# Shaping an antibody interface against a RelE/ParE family toxin

The target is a type II toxin-antitoxin system RelE/ParE family toxin from Thalassolituus, or possibly one domain of it: MNGFRVSNAAMNDLRGVAACTERTWGGQQRRDYLRRIDETFHFLANNPSLGSHCDYIAADLRKYPCGSHVIYYELDATGIFVVRVLHREMDVSAEIG

The starting binder is an antibody Fv: VH: QVQLLESGAVLARPGTSVKISCKASGFNFTYSSLHWVKQRPGQGLEWIGGNYIRDGTTMYDPKFQGRVTITADTSTSTVFMELSSLRSEDTAVYYCARKDGSSLAYWGQGTLVTVSS VL: DIQMTQSPSSLSASVGDRVTITCKASQDISGFLSWYQQKPEKAPKSLIYYADDLADGVPSRFSGSGSGTDYTLTISSLQPEDFATYYCLQGYSPPWTFGGGTKVEIK

Backbone model:
């Protein structure tokens, strides 16, 4: 069974996502959106090669979109290591790739 | 448990080649990258290169480009490093290491290569 | 190539001391920095990954911090088993480069 680990930075990103989503859309939408992100982490853990390479940021880094955010992750022994979860507008690479 | 078992110590003459191995177990070999790190006696650590098993990509430090070849055999879960045109400054311990979570998390115990005239 | 300047190259400390070791990258490495401990005649051991994430089994007296170009490893209360050489590694852009190492010796 493949899994995922979440960096300290990505945990902070997720706290920010939770706060922003609740402020803008309310608690039910926050819960639904965070569930979607969690489901996407599990999906990527079982399909780690599906994300696009992020060569301009780091050689091993991959990205995968989820709603208004992009999940940045690396492959590891049991699945993936989630490095960052950043808003799509903050991802400079989206304009190129 | 993750294990990286390196081949035994090598004594070689200048101008020859050496090929050392790193047999991996305890993890999904194809989801990993295996890297080689050099340490001369009493010196620091130096990255040589790595092999990204899933897509077959190999990267090298330019200082070793042309003399080093890193390959992998998925049927035996083994990564190899071949270093040619050996020189005295190639005398070192060579570690294989597995990248995990943005670090070289697992290390072999090292292979001593001694180059002597 | 990204150069890593690690300081100090050596230090002497007593059990119980707080120890700090720094690595400075020649360009922004966005947190892709890891820390290793190496004892004589042993392979390195991973301590910290992605700037501040503690590796499994590593005591909580070890911590990492930093961003951009400046990164720090801290040992909050030095123990006898912590006398070793420490290295940073940037994994942002190949070739990956280690700092020069910091030897921590008993005073």
């Amino acid at each position: 069974m493949n899994g995922f680990r979440v960096s300290n930075a990505a945990m902070n990103d997720l706290r920010g996502v939770a706060a922003c989503t609740e402020r803008t859309w309310g608690g039910q939408q926050r819960r639904d959106y965070l569930r979607r992100i969690d489901e996407t982490f599990h999906f990527l853990a079982n399909n780690p090669s599906l994300g696009s390479h992020c060569d301009y940021i780091a050689a091993d880094l991959r990205k995968y979109p989820c709603g208004s955010h992009v999940i940045y992750y690396e492959l590891d022994a049991t699945g993936i290591f989630v490095v960052r979860v950043l808003h799509r507008e903050m991802d400079v690479s989206a304009e190129i790739g | 448990q993750v294990q990286l078992l390196e081949s035994g110590a090598v004594l070689a003459r200048p101008g020859t080649s050496v090929k050392i191995s790193c047999k991996a177990s305890g993890f999904n070999f194809t989801y990993s990258s295996l890297h080689w790190v050099k340490q001369r006696p009493g010196q620091g650590l130096e990255w040589i290169g790595g092999n990204y098993i899933r897509d077959g990509t190999t990267m090298y430090d330019p200082k070793f480009q042309g003399r080093v070849t890193i390959t992998a055999d998925t049927s035996t879960s083994t990564v190899f490093m071949e270093l040619s045109s050996l020189r005295s400054e190639d005398t070192a311990v060579y570690y294989c290491a597995r990248k995990d979570g943005s670090s070289l998390a697992y290390w072999g115990q090292g292979t001593l290569v001694t180059v002597s005239s | 190539d990204i150069q890593m300047t690690q300081s100090p190259s050596s230090l002497s400390a007593s059990v119980g001391d707080r120890v700090t070791i720094t690595c400075k990258a020649s360009q922004d490495i966005s947190g892709f920095l890891s820390w290793y401990q190496q004892k004589p005649e042993k392979a390195p051991k991973s301590l910290i990954y992605y700037a501040d994430d503690l590796a499994d089994g590593v005591p909580s007296r070890f911590s990492g911090s930093g961003s951009g170009t400046d990164y720090t490893l801290t040992i909050s209360s030095l123990q006898p088993e912590d006398f070793a050489t420490y290295y940073c590694l940037q994994g942002y852009s190949p070739p990956w480069t280690f700092g020069g190492g910091t030897k921590v010796e008993i005073k």

Numbering is sequential along each chain. Binder residues carry VH or VL, and all others belong to the target.

The site combines loops around I57–L61 and D76–A77 with strands bearing R5, E74, F81 and V83, plus N8 on a helix. It offers acidic side chains, hydrophobic patches and exposed backbone.

All structures and binding outcomes here are computed, not measured. Each round changes the parent sequence, the best design so far.

## Round 1

What does VL F32→R/VL Y49→R do to binding? It weakens predicted binding. In the parent, VL F32 rests against A58, L61 and V83, while VL Y49 contacts F81 and hydrogen-bonds to R5. The variant cannot be placed reliably, but charged side chains plausibly suit this largely hydrophobic patch poorly.

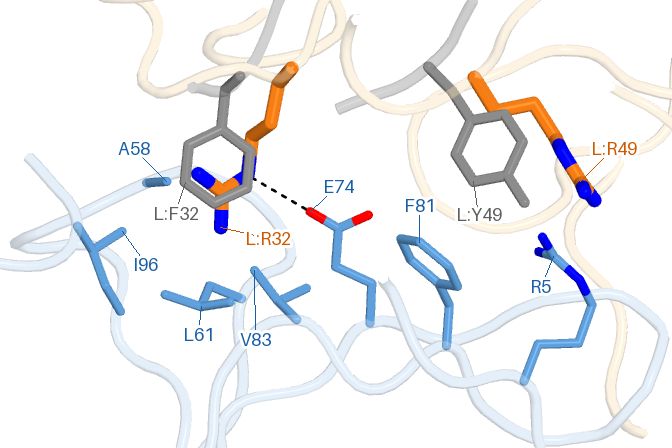
VL F32→R/VL Y49→R near R5, A58, F81 and V83, with old side chains gray, new ones orange and target residues blue. These views use one predicted model apiece and draw its polar contacts as dashes; the text counts only contacts that most of the models share.

## Round 2

If we introduce VL Y92→F, should the binder improve? Yes, improvement is expected, and the change is kept. Removing the hydroxyl sacrifices a hydrogen bond to the I57 backbone, while the ring stays against I57. Elsewhere, VH R54 loses its packing with S49. These contacts do not explain the gain.

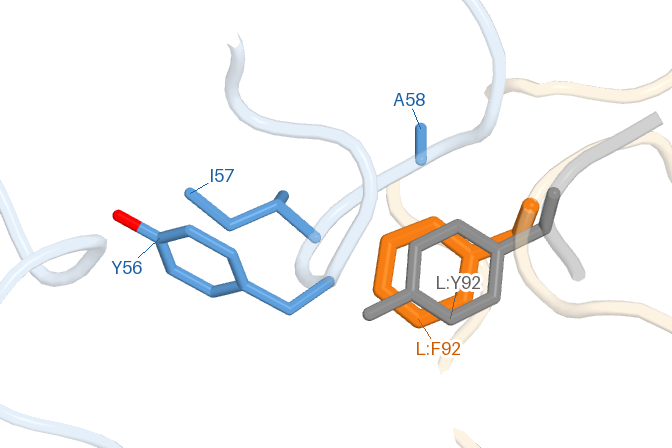
VL Y92→F beside Y56, I57 and A58.

## Round 3

What is the impact of VH Y31→R/VH S32→A/VL P94→Y? It is predicted to be positive, and all three carry forward.

VH R31 keeps the tyrosine's hydrogen bond to N2, adds one to the A45 backbone, and lies along N2, P48 and A77. VL Y94 reaches A59 and hydrogen-bonds to D60, where proline had no stable contact. VH A32 only grazes A77. The longer reach may outweigh contacts lost at L61 and N8, though no change is isolated.

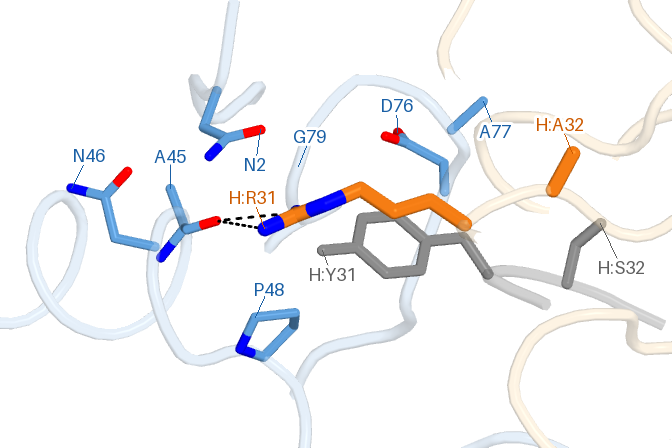
VH Y31→R/VH S32→A near N2, A45, P48 and A77.

## Round 4

What does VH G101→N/VL Y49→I do to affinity? It sharply lowers predicted affinity, leaving no dependable model of the complex. Isoleucine lacks the ring and hydroxyl that VL Y49 presents to F81 and R5. VH G101 only skims the target, and asparagine's share of the damage is unknown.

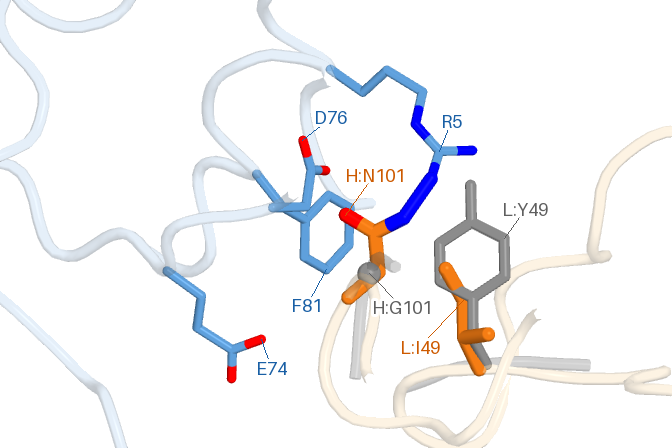
VH G101→N/VL Y49→I near R5, E74, D76 and F81.

## Round 5

Does VH R31→K/VH S102→R/VL Y49→F bind more tightly than the parent sequence? No, predicted binding is far weaker, and the arrangement is uncertain. Lysine may not reproduce the VH R31 bonds to N2 and A45, arginine adds bulk beside E74, and phenylalanine lacks the hydroxyl for bonding to R5. Any could contribute.

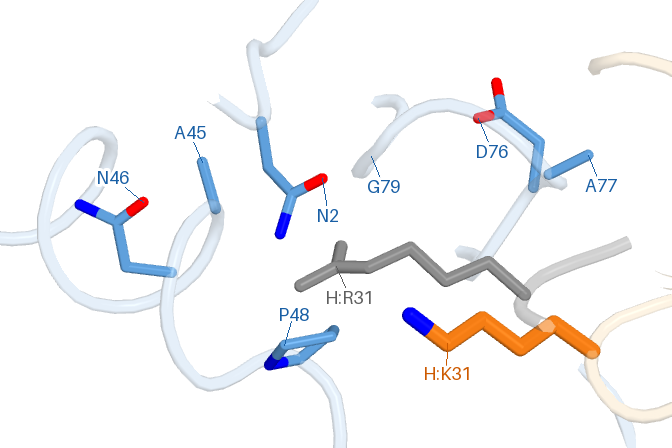
VH R31→K near N2, A45, P48 and A77.

## Round 6

Does VL D53→H tighten binding? No, modelled binding is much looser. VL D53 sits against S7 and N8 and hydrogen-bonds to the N8 backbone. A bulkier ring may not fit there, although the variant yields no trustworthy structure to check.

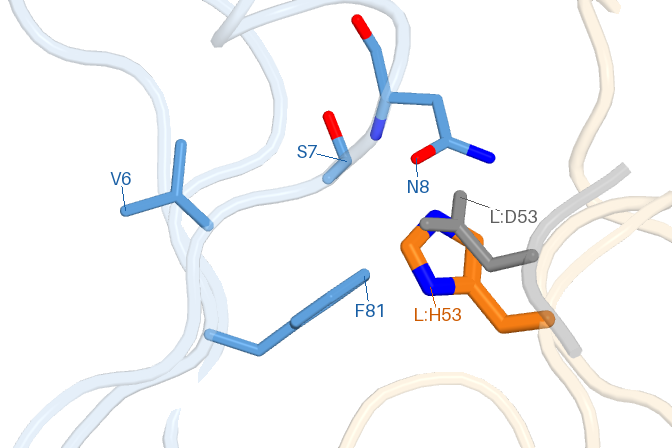
VL D53→H beside S7 and N8.

## Round 7

What does VH R54→V do to binding? Nothing notable is predicted, so the parent stays. Arginine leans on L75, whereas valine merely brushes S49 and L75. With contacts gained elsewhere at D60 and I96, the long side chain appears dispensable.

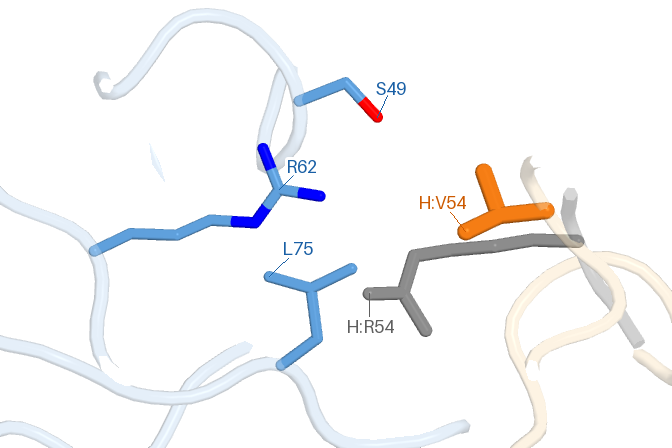
VH R54→V near S49, R62 and L75.

## Round 8

Should we expect VH S102→R/VL Y49→W/VL F92→H to improve the binder? No, expect a steep decline. VH R102 gains a salt bridge to E74 and a hydrogen bond to the A59 backbone. However, VL W49 loses the R5 hydrogen bond and F81 contact, and VL H92 gives up packing against I57 and A58. The new contacts apparently cannot cover those losses.

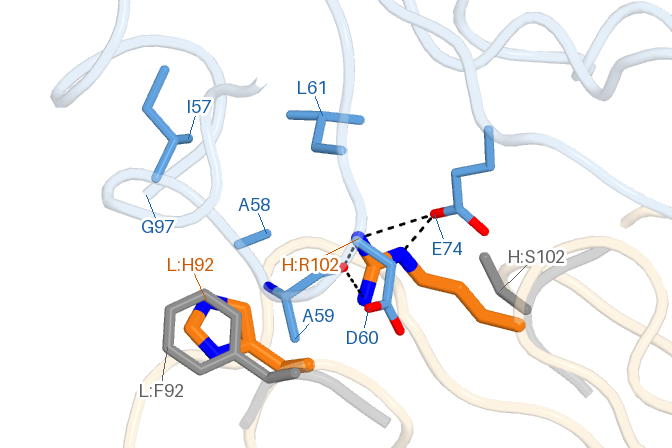
VH S102→R/VL F92→H near I57, A58, A59 and E74.

## Round 9

How would you describe the impact of VH F27→L? Negative, according to the prediction. Both side chains only graze A77, and VL S30 gains a hydrogen bond to the I96 backbone, so the contacts leave this decline unexplained.

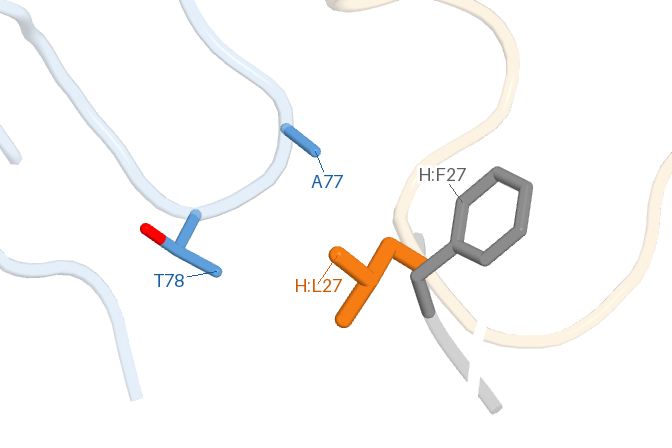
VH F27→L beside A77 and T78.

## Round 10

What happens to affinity with VH R31→S/VL W96→Y? Computed affinity falls. VL Y96 hydrogen-bonds to D60, which tryptophan hardly reached. But VH S31 abandons the arginine's network with N2, A45, P48 and A77, which seems the likelier cause.

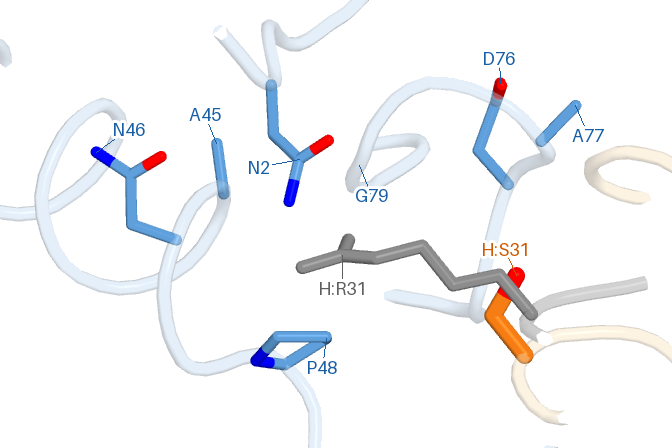
VH R31→S near N2, A45, P48 and A77.

## Round 11

Does VL F32→M/VL F92→L hold the target more tightly than the parent? No, predicted binding is far weaker, with no settled placement. In this parent, VL F32 meets A58 and E74, and VL F92 covers I57 and A58. Both replacements remain hydrophobic, suggesting that ring shape matters in at least one position.

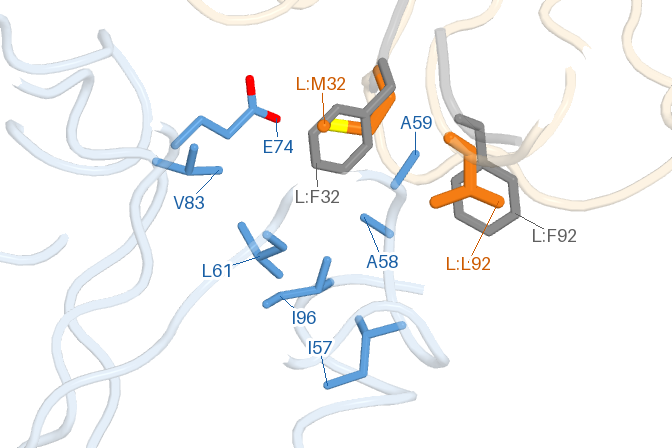
VL F32→M/VL F92→L near I57, A58, E74 and V83.

## Round 12

Does VH G101→R/VL D53→N bind more tightly? Yes, it is predicted to, and it becomes the parent sequence.

Where glycine made only glancing contact, VH R101 lies against R5 and F81 and bonds to D76 through its own backbone. That packing may offset the like charge of R5. VL N53, close to aspartate in size, preserves the N8 backbone bond. Nearby, R5 trades its hydrogen bond with VL Y49 for a salt bridge with VH D100. Neither change can take sole credit.

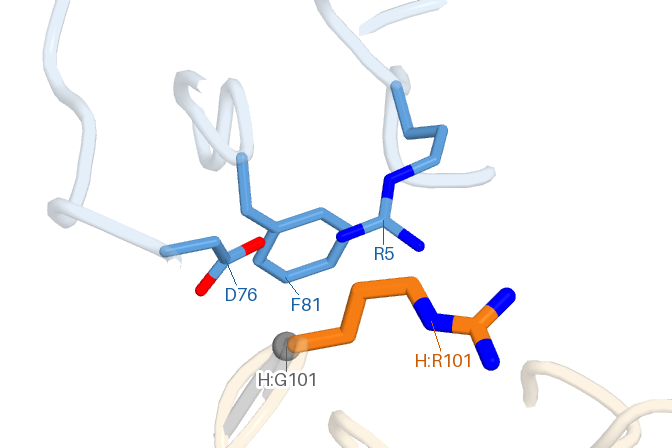
VH G101→R near R5, D76 and F81.

## Round 13

What does VL F32→L do to binding? It greatly weakens predicted binding, and no convincing complex emerges. VL F32 spans A58 and V83 in the parent. This lone change suggests that a branched hydrophobic side chain cannot stand in for the flat ring.

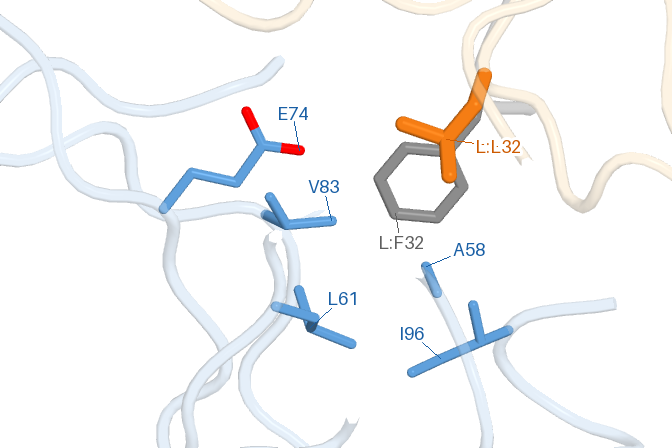
VL F32→L near A58, L61 and V83.

## Round 14

If we introduce VH K99→L/VL Y94→W, should the binder improve? No, expect a large decline. The variant's position is unresolved, but leucine cannot form the VH K99 salt bridges to D60 and E74, and tryptophan lacks the hydroxyl that VL Y94 offers D60. Both changes plausibly deprive this acidic patch of partners.

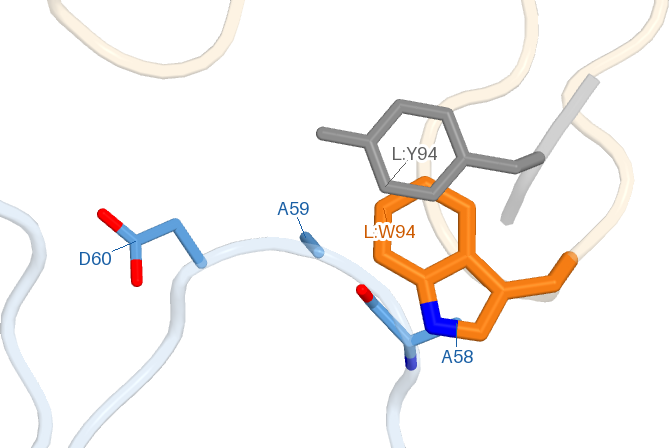
VL Y94→W beside A58, A59 and D60.

## Round 15

What is the impact of VH D100→E/VL W96→R? The predicted effect is positive, and both changes stay.

VL R96 turns a marginal contact with D60 into a salt bridge. The longer VH E100 hydrogen-bonds to T78 and the A77 backbone, though it remains near negatively charged D76. It gives up the aspartate's salt bridge to R5, which now pairs with VL D56. Better charge pairing and added reach may both help.

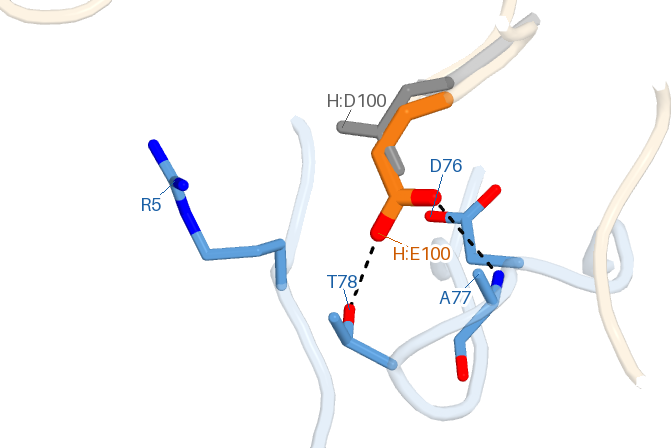
VH D100→E near R5, D76, A77 and T78.

## Round 16

What does VH E100→D/VH R101→K/VL S30→V do to affinity? It lowers modelled affinity substantially. VH D100 regains R5 as VL D56 loses it, but drops the bonds to A77 and T78. VL V30 still touches I96 without bonding to its backbone, and VH S102 loses its backbone bond to E74. Since VH K101 keeps arginine's contacts, the missing hydrogen bonds are a plausible cause.

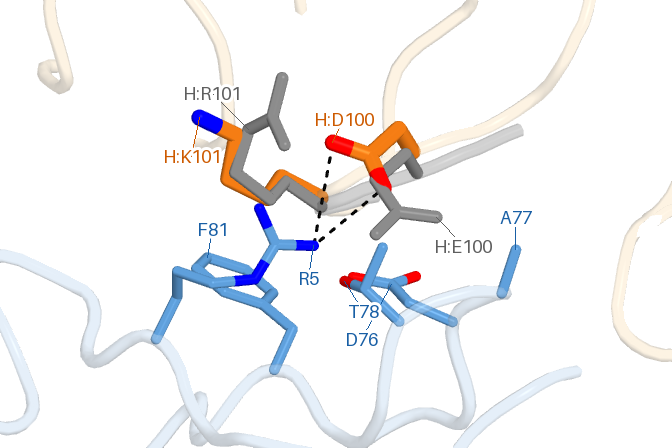
VH E100→D/VH R101→K near R5, D76, T78 and F81.

## Round 17

Does VH R31→T/VH R54→Y/VH K99→R bind more tightly than the parent? No, predicted binding is weaker. VH R99 retains the salt bridges to D60 and E74, and VH Y54 settles against L75. VH T31 bonds to the A77 backbone, which VH E100 no longer does, but loses A45 and P48. Shortening VH R31 may again be costly.

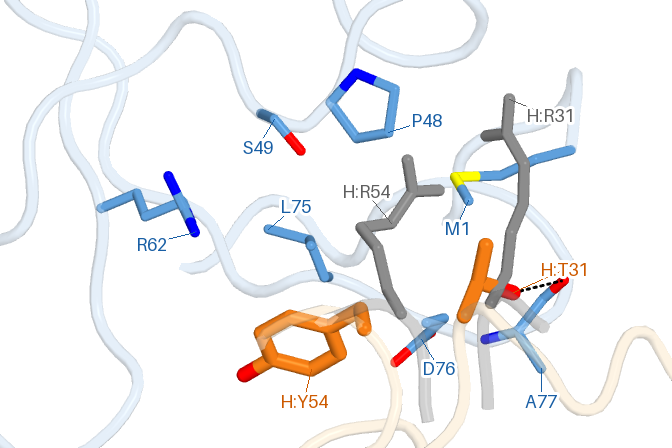
VH R31→T/VH R54→Y near P48, L75 and A77.

## Round 18

Does VH N28→D/VH Y52→R/VH R54→A tighten binding? Yes, tighter binding is predicted, and all three are kept. VH R52 replaces a hydrogen bond to D60 with a salt bridge, and VH K99 gains packing there. VH D28 only skims A77, as asparagine did, while VH A54 sheds the arginine's faint contacts. The D60 pairing is the most visible explanation, though it is not tested alone.

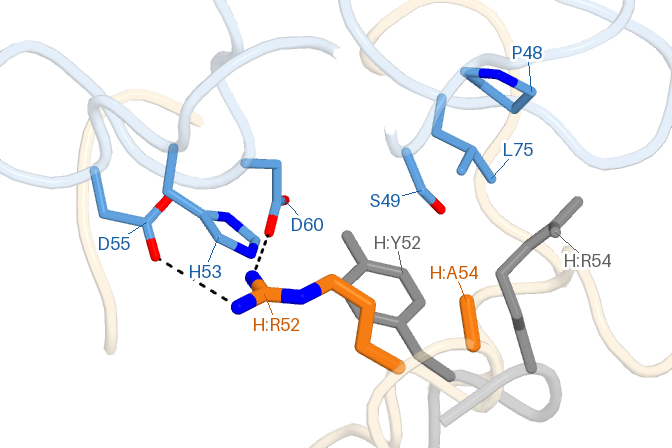
VH Y52→R/VH R54→A near S49, D60 and L75.

## What this target wants

The best design comes from round 18 and is predicted to bind far better than the start: VH: QVQLLESGAVLARPGTSVKISCKASGFDFTRASLHWVKQRPGQGLEWIGGNRIADGTTMYDPKFQGRVTITADTSTSTVFMELSSLRSEDTAVYYCARKERSSLAYWGQGTLVTVSS VL: DIQMTQSPSSLSASVGDRVTITCKASQDISGFLSWYQQKPEKAPKSLIYYADNLADGVPSRFSGSGSGTDYTLTISSLQPEDFATYYCLQGFSYPRTFGGGTKVEIK

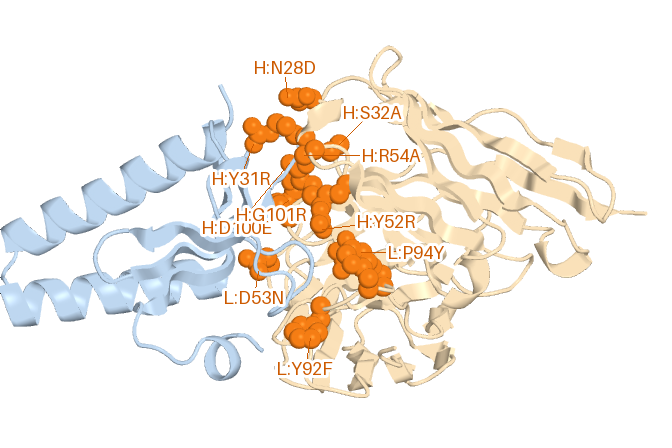
The final complex, with the target pale blue, the binder pale orange and side chains that differ from the start as orange spheres.

The predictions favor positive charge around D60, supplied by VH R52, VH K99 and VL R96, with a hydrogen bond from VL Y94. VH K99 also pairs with E74, alongside the small, polar VH S102.

They favor aromatic rings on the hydrophobic patches: VL F32 at A58 and V83, VL F92 at I57 and A58, and VL Y49 and VL Y50 at F81. Long side chains suit other spots, with VH R31 reaching A45 and P48, VH E100 reaching A77 and T78, and VH R101 reaching F81. Beside N8, a compact polar residue such as VL N53 fits.

They argue against replacing the VL F32 ring, putting histidine at VL 53 or putting leucine at VH 27. Every variant that replaces VL Y49 or shortens VH R31 also fares worse, as does the one removing the VH K99 charge, though always alongside other changes. Overall, the predictions favor new salt bridges when the existing aromatic packing stays intact.